# Replacements in a minibinder against a Chromobacterium CR-type domain-containing protein

The target was a CR-type domain-containing protein from Chromobacterium.

Target sequence: MEIINLQQFCASQKDDRAYLQKPFHLDGKTYATNGHILVEVNGVEHAAAAADESVIDMLRSILSHLPDKEYQPLPPGLPAVERVECKACGGKGDRRACPSCNGHGVFKHHGYDYACTPCDGVGHIKSACHYCNAIGSVDGAPVRIGRLLFNGRYVAMIASLPNAKISTASTFDVAGFTFQGGRGALMPRRY

Starting binder sequence: MKIPGDFASGEEQMKAMKEIGKMNAEEKKQLLIENVEGAEEILNAFLKTDDEEKKREYFRQLSSGESIYFMLVIRLLTDLEKEAKEEKKNQ

Structure prediction before any mutation:
Amino acid sequence: MEIINLQQFCASQKDDRAYLQKPFHLDGKTYATNGHILVEVNGVEHAAAAADESVIDMLRSILSHLPDKEYQPLPPGLPAVERVECKACGGKGDRRACPSCNGHGVFKHHGYDYACTPCDGVGHIKSACHYCNAIGSVDGAPVRIGRLLFNGRYVAMIASLPNAKISTASTFDVAGFTFQGGRGALMPRRY
Amino acid sequence: MKIPGDFASGEEQMKAMKEIGKMNAEEKKQLLIENVEGAEEILNAFLKTDDEEKKREYFRQLSSGESIYFMLVIRLLTDLEKEAKEEKKNQ
């Protein structure tokens, strides 16, 4: 039986929320998430770290609200996915212009340059955009399933799971999905 | 407490999630009211209606903006469901 690659559901290392960077385990199951998609598999023999205390109740609350009905195969003919600039961070990903110097890195006084101390003269500071997982880009073409729009990359990832099915019959604008060996949650695009 | 904004560090967001997890239902409700305009009225309408489309719209209004608001609302509703179960058990 093919083992599911859980790392593909995790965030990039540039995302500063550490629990999203690697799979973790809780209650005999293994989870992977980047904050937009969550996968739960039954029993994983890899050395995954225990779930961080700060996320346990949140995880259980999300799972308790997944739809229990109207699971259907994913739609065929998924569109090609193009990457576009993330509007939330303007393509910056894990940086933003230093607010002290407005991105210049220096202050000018009578023709002399003085380095901006808060950014050490660089002109930017680290600031991870959580909407794009600090990458700076998102999928450009959404996929509609029921009443909700989703990133096509995530839909394609779900469609590649064995016997995958999806339901949008949730009160909370969260899709549930099932597959041979587990289940998961998918957040819609919110704009 | 204030809910962390868009540019808060991952550490600040994880700390906030931990603090919300320690709150009871009333504390979570009060936090939501302090941070989302009109939240008390919207939450009450959500709890009162049987119309699924209206429930979805009210949830969208309560959870708009940041993923931490989504987490707060989901956890609050989980608590309220538990309390409703306990009240029925005692009837």

All structures and outcomes here came from computation, so the comparisons reflect predicted rather than measured binding.

1. The first design carried E52→D + E66→V. Binder E52, in helix 4, had hydrogen-bonded to target T171, while loop residue E66 had only grazed target Y131. Predicted affinity fell sharply, and the starting design was kept. No reliable bound arrangement emerged. The shorter aspartate may have failed to reach T171, but valine could also have disturbed the loop.

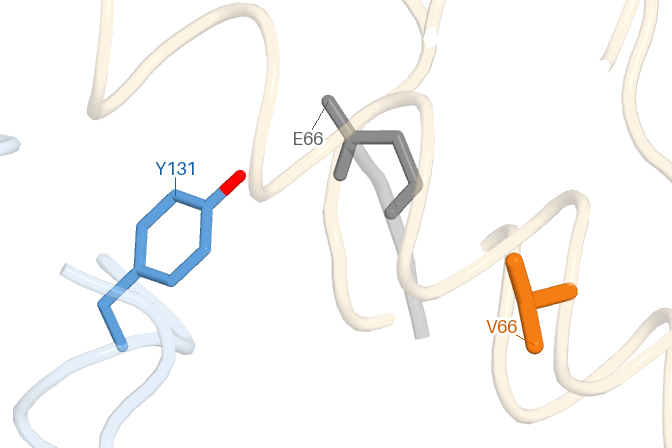
Binder E66→V near target Y131, overlaid on the earlier pose, with the old side chain gray, the new one orange and the target residue blue. Here and below, any dashes link polar atoms that lie close in one sampled model; the text counts only contacts that most of the models share.

2. Next came G21→H + F70→W. Binder G21, in helix 1, had scarcely reached target D57, and F70, in helix 5, had rested against target V174 and M187. Predicted binding was stronger, and both replacements were carried forward. H21 hydrogen-bonded to target D57, while W70 lay against target M187 and P188 and hydrogen-bonded to the backbone of target F172. Both new rings offer an NH donor that the old side chains lacked, so either could have helped.

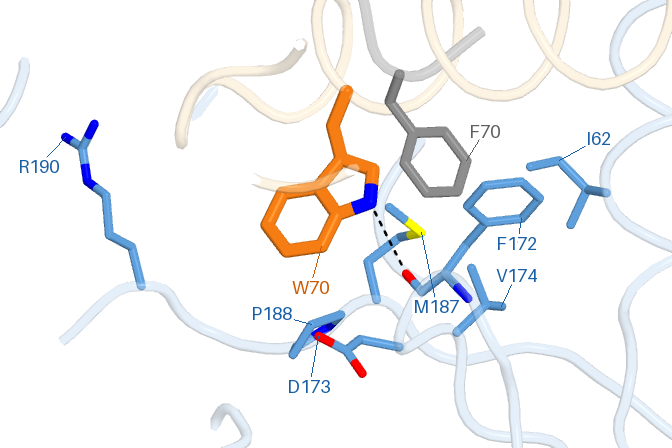
Binder F70→W among target F172, V174, M187 and P188.

3. E52→K + G65→E altered the binder glutamate that bonded to target T171 and a loop glycine that brushed target R190. Predicted affinity was essentially unchanged, and neither replacement was retained. K52 only skimmed target A169 and T171, while the E65 backbone hydrogen-bonded to R190. A gain may have offset a loss, or both contacts may have mattered little.

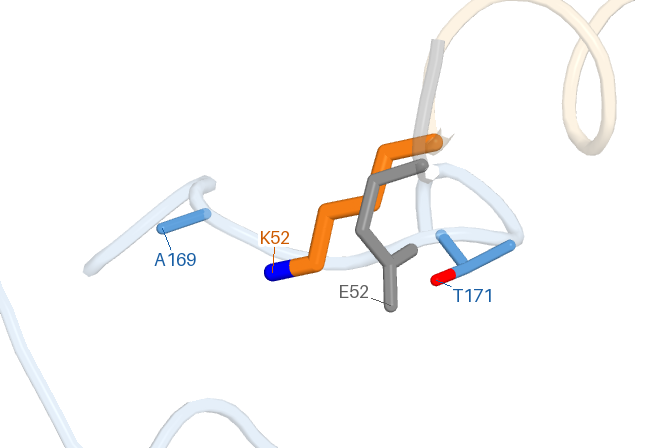
Binder E52→K beside target A169 and T171.

4. In K18→A + F59→W, the binder's helix 1 lysine had leaned on target S54 and its helix 4 phenylalanine on target F172. Predicted binding stayed level with the best design so far, which remained in place. A18 had no lasting target contact, whereas W59 covered target F172 and D173. Position 59 apparently had room for a larger aromatic ring.

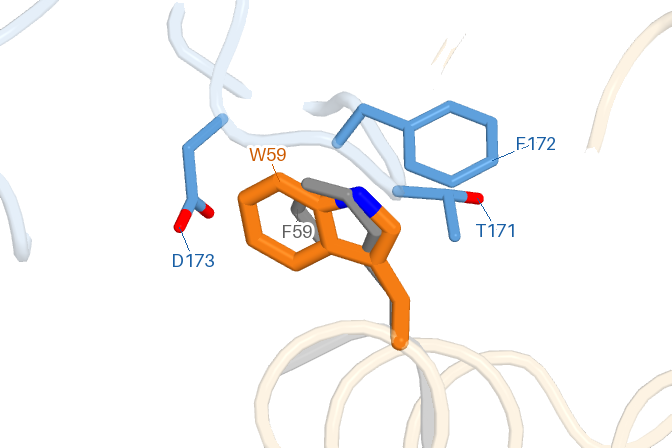
Binder F59→W beside target T171, F172 and D173.

5. W70→Y + M71→Q changed neighbors in helix 5. Binder W70 had engaged target F172, M187 and P188, and M71 had nestled among target G35, M58, I62 and M187. The design was predicted to bind more weakly and was dropped. The binder shifted, with Y70 preserving the bond to the F172 backbone but Q71 hardly reaching M58 and I62. A polar amide probably suited this hydrophobic patch poorly, though the smaller ring at 70 may have contributed.

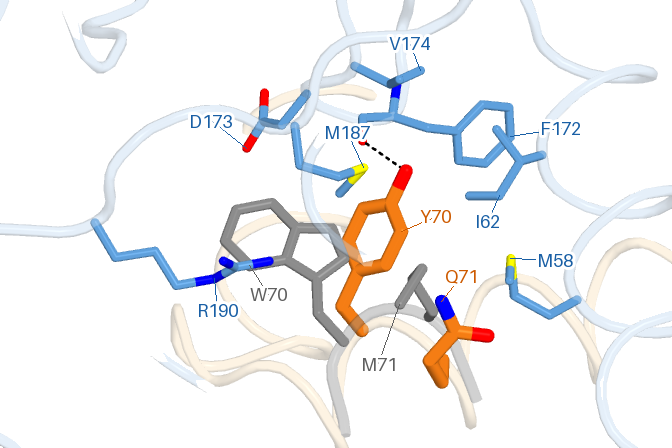
Binder W70→Y + M71→Q among target M58, I62, F172 and M187.

6. The next pair was M17→I + R75→Y. Binder M17, in helix 1, had touched target Y19, V55 and M58. R75, in helix 5, had lain along target D57 and M58, forming a salt bridge with D57. Predicted affinity rose, making this the best design so far. I17 sat against target S54 and M58, Y75 against D57 and M58, and binder K18 gained a salt bridge to target D52. The less flexible side chains may have fitted better around M58, and the bridge to D57 appeared dispensable.

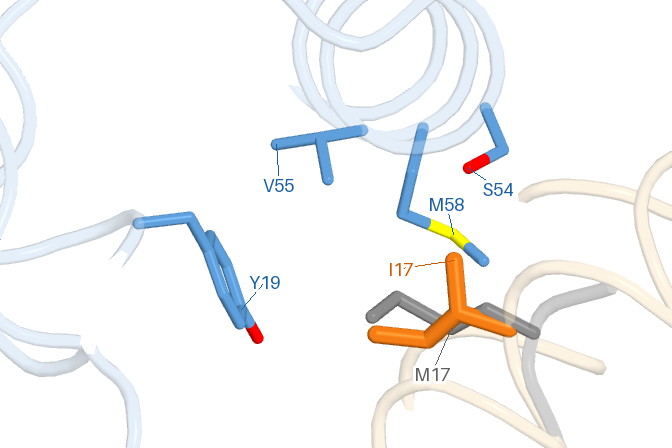
Binder M17→I among target Y19, S54, V55 and M58.

7. Helix 4 received R56→K + F59→L. Binder R56 had hydrogen-bonded to the backbone of target S170 and pressed against target T171 and R147, despite the latter's like charge. F59 had contacted target F172. Predicted binding was far weaker, and the pair was discarded. The binder could not be placed reliably. Lysine preserves charge and leucine hydrophobicity, suggesting that the guanidinium group, the aromatic ring or both supplied something more specific.

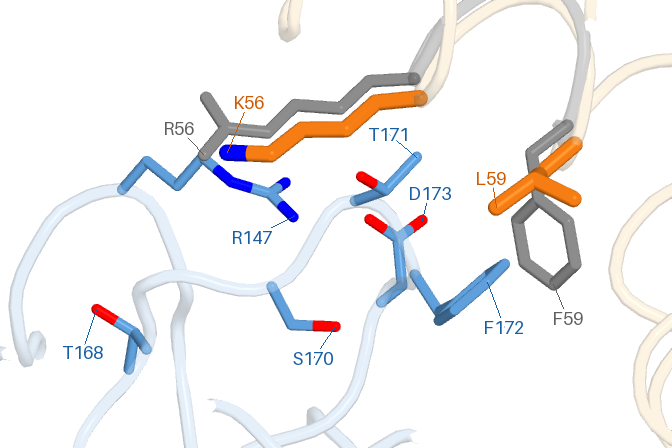
Binder R56→K + F59→L, overlaid on the earlier pose, near target R147, S170, T171 and F172.

8. M14→R + L77→A replaced a helix 1 methionine lying against target Y19 and V55 and a helix 5 leucine against target F172. Predicted affinity fell steeply, so neither was kept. R14 formed a salt bridge with target D16 and A77 still reached F172, but the binder moved, losing hydrogen bonds to target D16 and H130. Putting a charge at a hydrophobic contact may have displaced helix 1, although the alanine's share was unresolved.

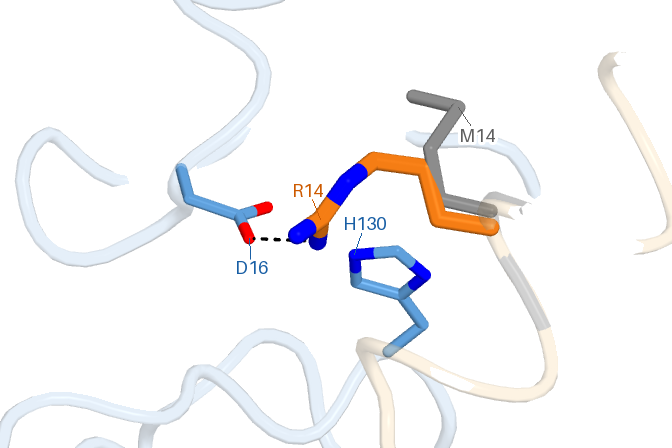
Binder M14→R near target D16 and H130, with the old binder overlaid on the new pose.

9. K18→M + R56→K changed the binder's salt-bridge partner for target D52 and its arginine beside target R147, S170 and T171. This design was predicted to bind much more weakly and was set aside. In a shifted pose, M18 touched target S54, while K56 retained only T171. Lysine again seemed a poor substitute for arginine, but the lost salt bridge offered another explanation.

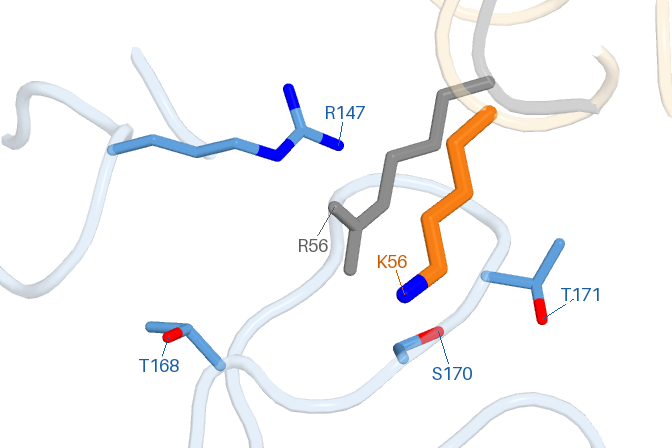
Binder R56→K near target R147, S170 and T171.

10. R56→Q + E66→A involved the same binder arginine, bonded to the target S170 backbone, and a loop glutamate then in glancing contact with target R190. Predicted binding was much weaker, leaving the best design so far unchanged. No dependable pose was obtained. Glutamine would have removed the repulsion with target R147, so any such relief was presumably outweighed by what the two old residues had provided.

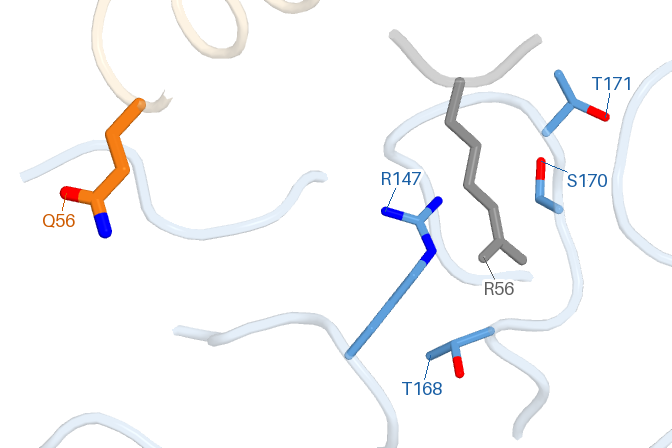
Binder R56→Q, overlaid on the earlier pose, near target R147, S170 and T171.

11. With I17→V + E81→R, the binder exchanged an isoleucine touching target S54 and M58 and a helix 5 glutamate hydrogen-bonded to target H65. Predicted affinity fell, and the pair was not adopted. The binder repositioned, leaving V17 without a consistent contact and R81 only brushing H65. Valine may have been too short to reach M58, and the charge reversal may have added to the loss.

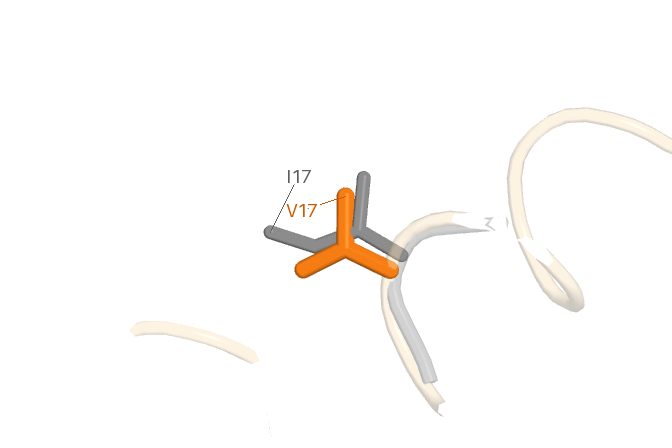
Binder I17→V, with the old binder overlaid on the new pose and no target residue near enough to draw.

12. F59→E + E81→D followed, at the binder's aromatic contact with target F172 and its hydrogen bond to target H65. A large fall in predicted affinity ruled the pair out. The complex was too uncertain for its contacts to be read. A carboxylate was probably a poor partner for the nonpolar F172 ring, and aspartate may have fallen short of H65.

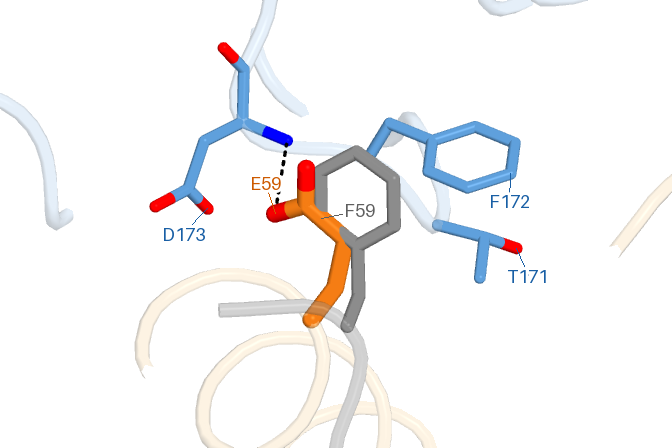
Binder F59→E near target T171, F172 and D173.

13. I17→L + F59→L put leucine where the binder had met target S54 and M58, and where it had met target F172. Predicted binding was far weaker, and both were rejected. There was no trustworthy pose to inspect. Every design lacking a ring at 59 had fared badly, suggesting a need for aromatic packing, although each also carried a second replacement.

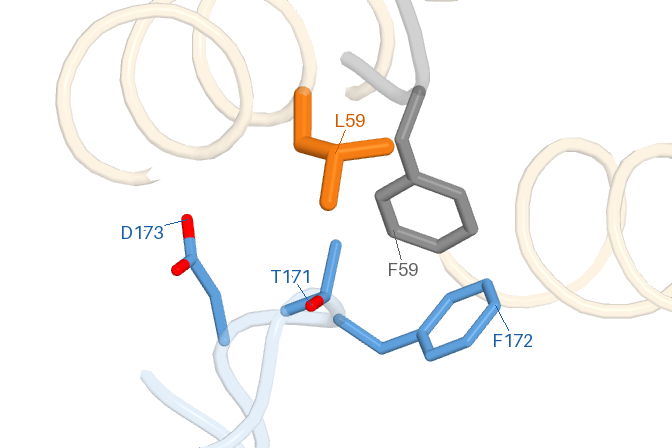
Binder F59→L near target T171, F172 and D173.

14. In A8→H + R56→Y, the binder's loop alanine had grazed target H130, and its arginine had engaged target R147, S170 and T171. The design was predicted to bind far more weakly and went no further. The pose changed, and H8 found no stable partner. Y56 still lay against R147 and T171 but lacked the bond to the S170 backbone, hinting that bulk alone was insufficient.

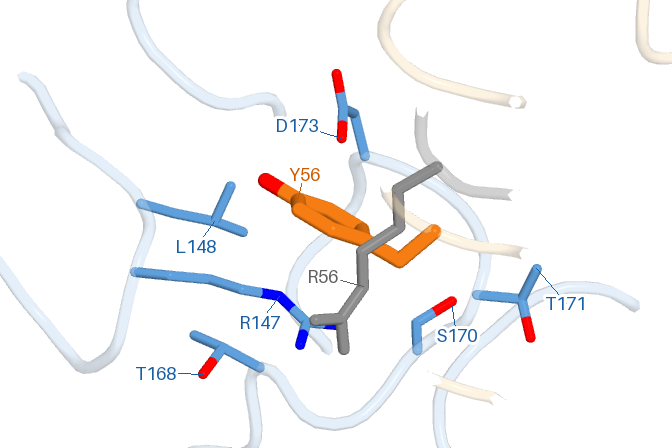
Binder R56→Y among target R147, S170, T171 and D173.

15. R60→Q + M71→Y replaced a helix 4 arginine, salt-bridged to target D173 but near positive target R147, and a methionine then resting on target M58. Predicted affinity held about steady, so the best design so far stood. Q60 hydrogen-bonded to D173, and Y71 spread across target G35, M58, L59, I62 and M187. The patch seemed to tolerate a large aromatic residue, though broader contact brought no net benefit in this pairing.

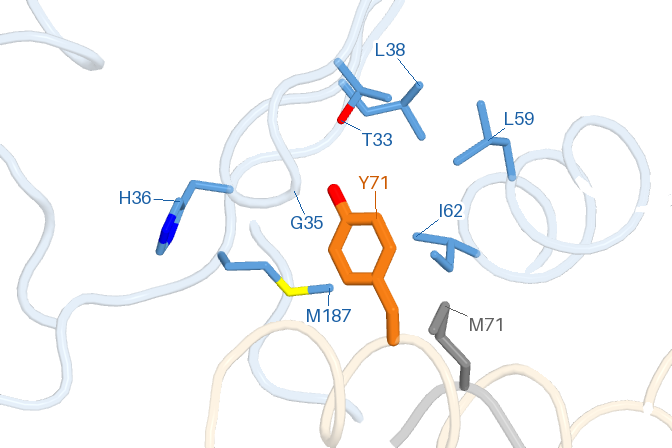
Binder M71→Y among target G35, L59, I62 and M187.

16. A8→N + Y75→D changed the binder alanine at the edge of target H130 and the tyrosine lying over target D57 and M58. Predicted binding was weaker, and neither replacement was kept. In the altered pose, N8 had no persistent contact and D75 hydrogen-bonded to target S61. Aspartate probably sacrificed packing on M58 and may have been repelled by D57.

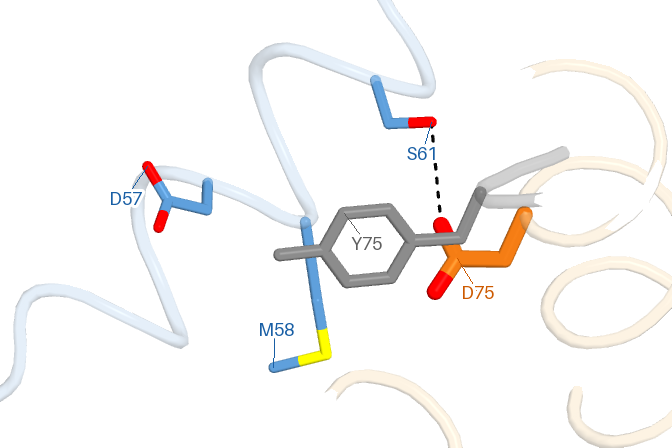
Binder Y75→D near target D57, M58 and S61.

17. F7→D + L31→T involved a binder loop phenylalanine set against target A88 and C129 and a helix 2 leucine with no regular target contact. This design was predicted to bind more tightly and became the best design so far. Neither new residue held a target contact, so their own interactions did not explain the result. Hydrogen bonds appeared from the binder's A8 backbone to target H130, Q13 to target R17, and S67 to target H36, perhaps reflecting an indirect adjustment.

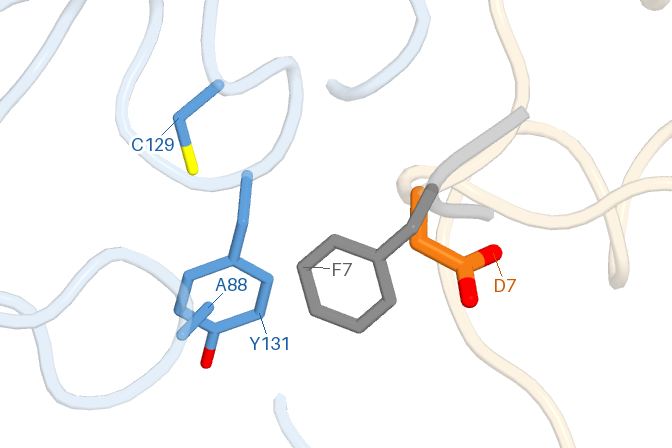
Binder F7→D near target A88, C129 and Y131.

18. In D6→S + E81→G, binder loop residue D6 had rested on target H130 and Y131, bonding to H130 through its backbone. E81 by then had no sustained target contact. Predicted affinity fell greatly, and the pair was discarded. S6 kept the backbone bond but lost the packing, G81 skimmed target S61 and H65, and binder S67 lost its bond to target H36. Poorer loop contact, a helix loosened by glycine, or both could have been responsible.

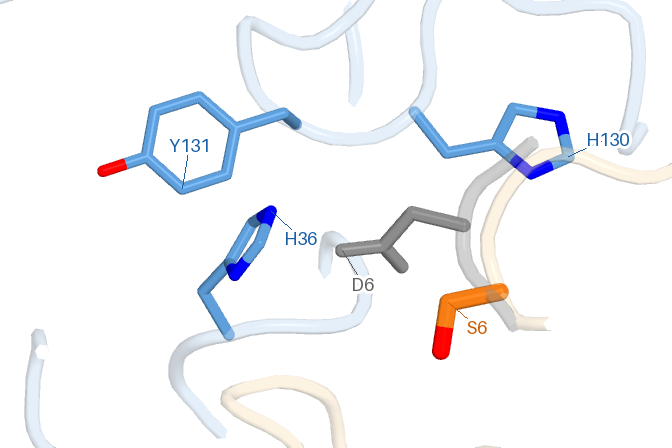
Binder D6→S near target H36, H130 and Y131.

Design 17 was the best overall, combining F7→D + M17→I + G21→H + L31→T + F70→W + R75→Y. Its interface was modelled with confidence, and its predicted binding was far stronger than that of the starting design.

Final binder sequence: MKIPGDDASGEEQMKAIKEIHKMNAEEKKQTLIENVEGAEEILNAFLKTDDEEKKREYFRQLSSGESIYWMLVIYLLTDLEKEAKEEKKNQ

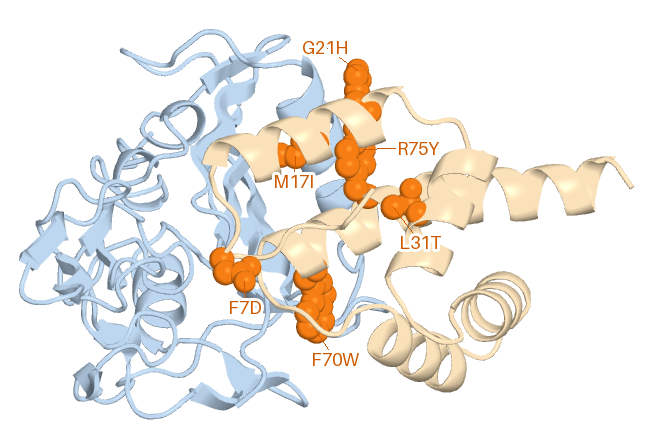
The whole final complex, with the target pale blue, the binder pale orange and side chains that differ from the start as orange spheres.

Against target S170 to F172, the predictions favored arginine at binder position 56, able both to pack and to bond to the backbone, and phenylalanine or tryptophan at 59. Tryptophan at binder 70 added a hydrogen bond to the target F172 backbone. Around target M58, they favored substantial nonpolar surfaces on the binder: isoleucine at 17, methionine or tyrosine at 71, and tyrosine at 75. Binder M14 supplied further hydrophobic contact, K18 and H21 provided polar partners for target D52 and D57, and binder D6 lay against target H130 and Y131.

The predictions disfavored designs that replaced binder R56, removed the ring at 59, or placed arginine at 14, glutamine at 71 or aspartate at 75. Even conservative exchanges at 17 and 56 accompanied weaker predicted binding. Because replacements always came in pairs, these preferences remained inferences, best supported at 56 and 59, where several different pairings agreed.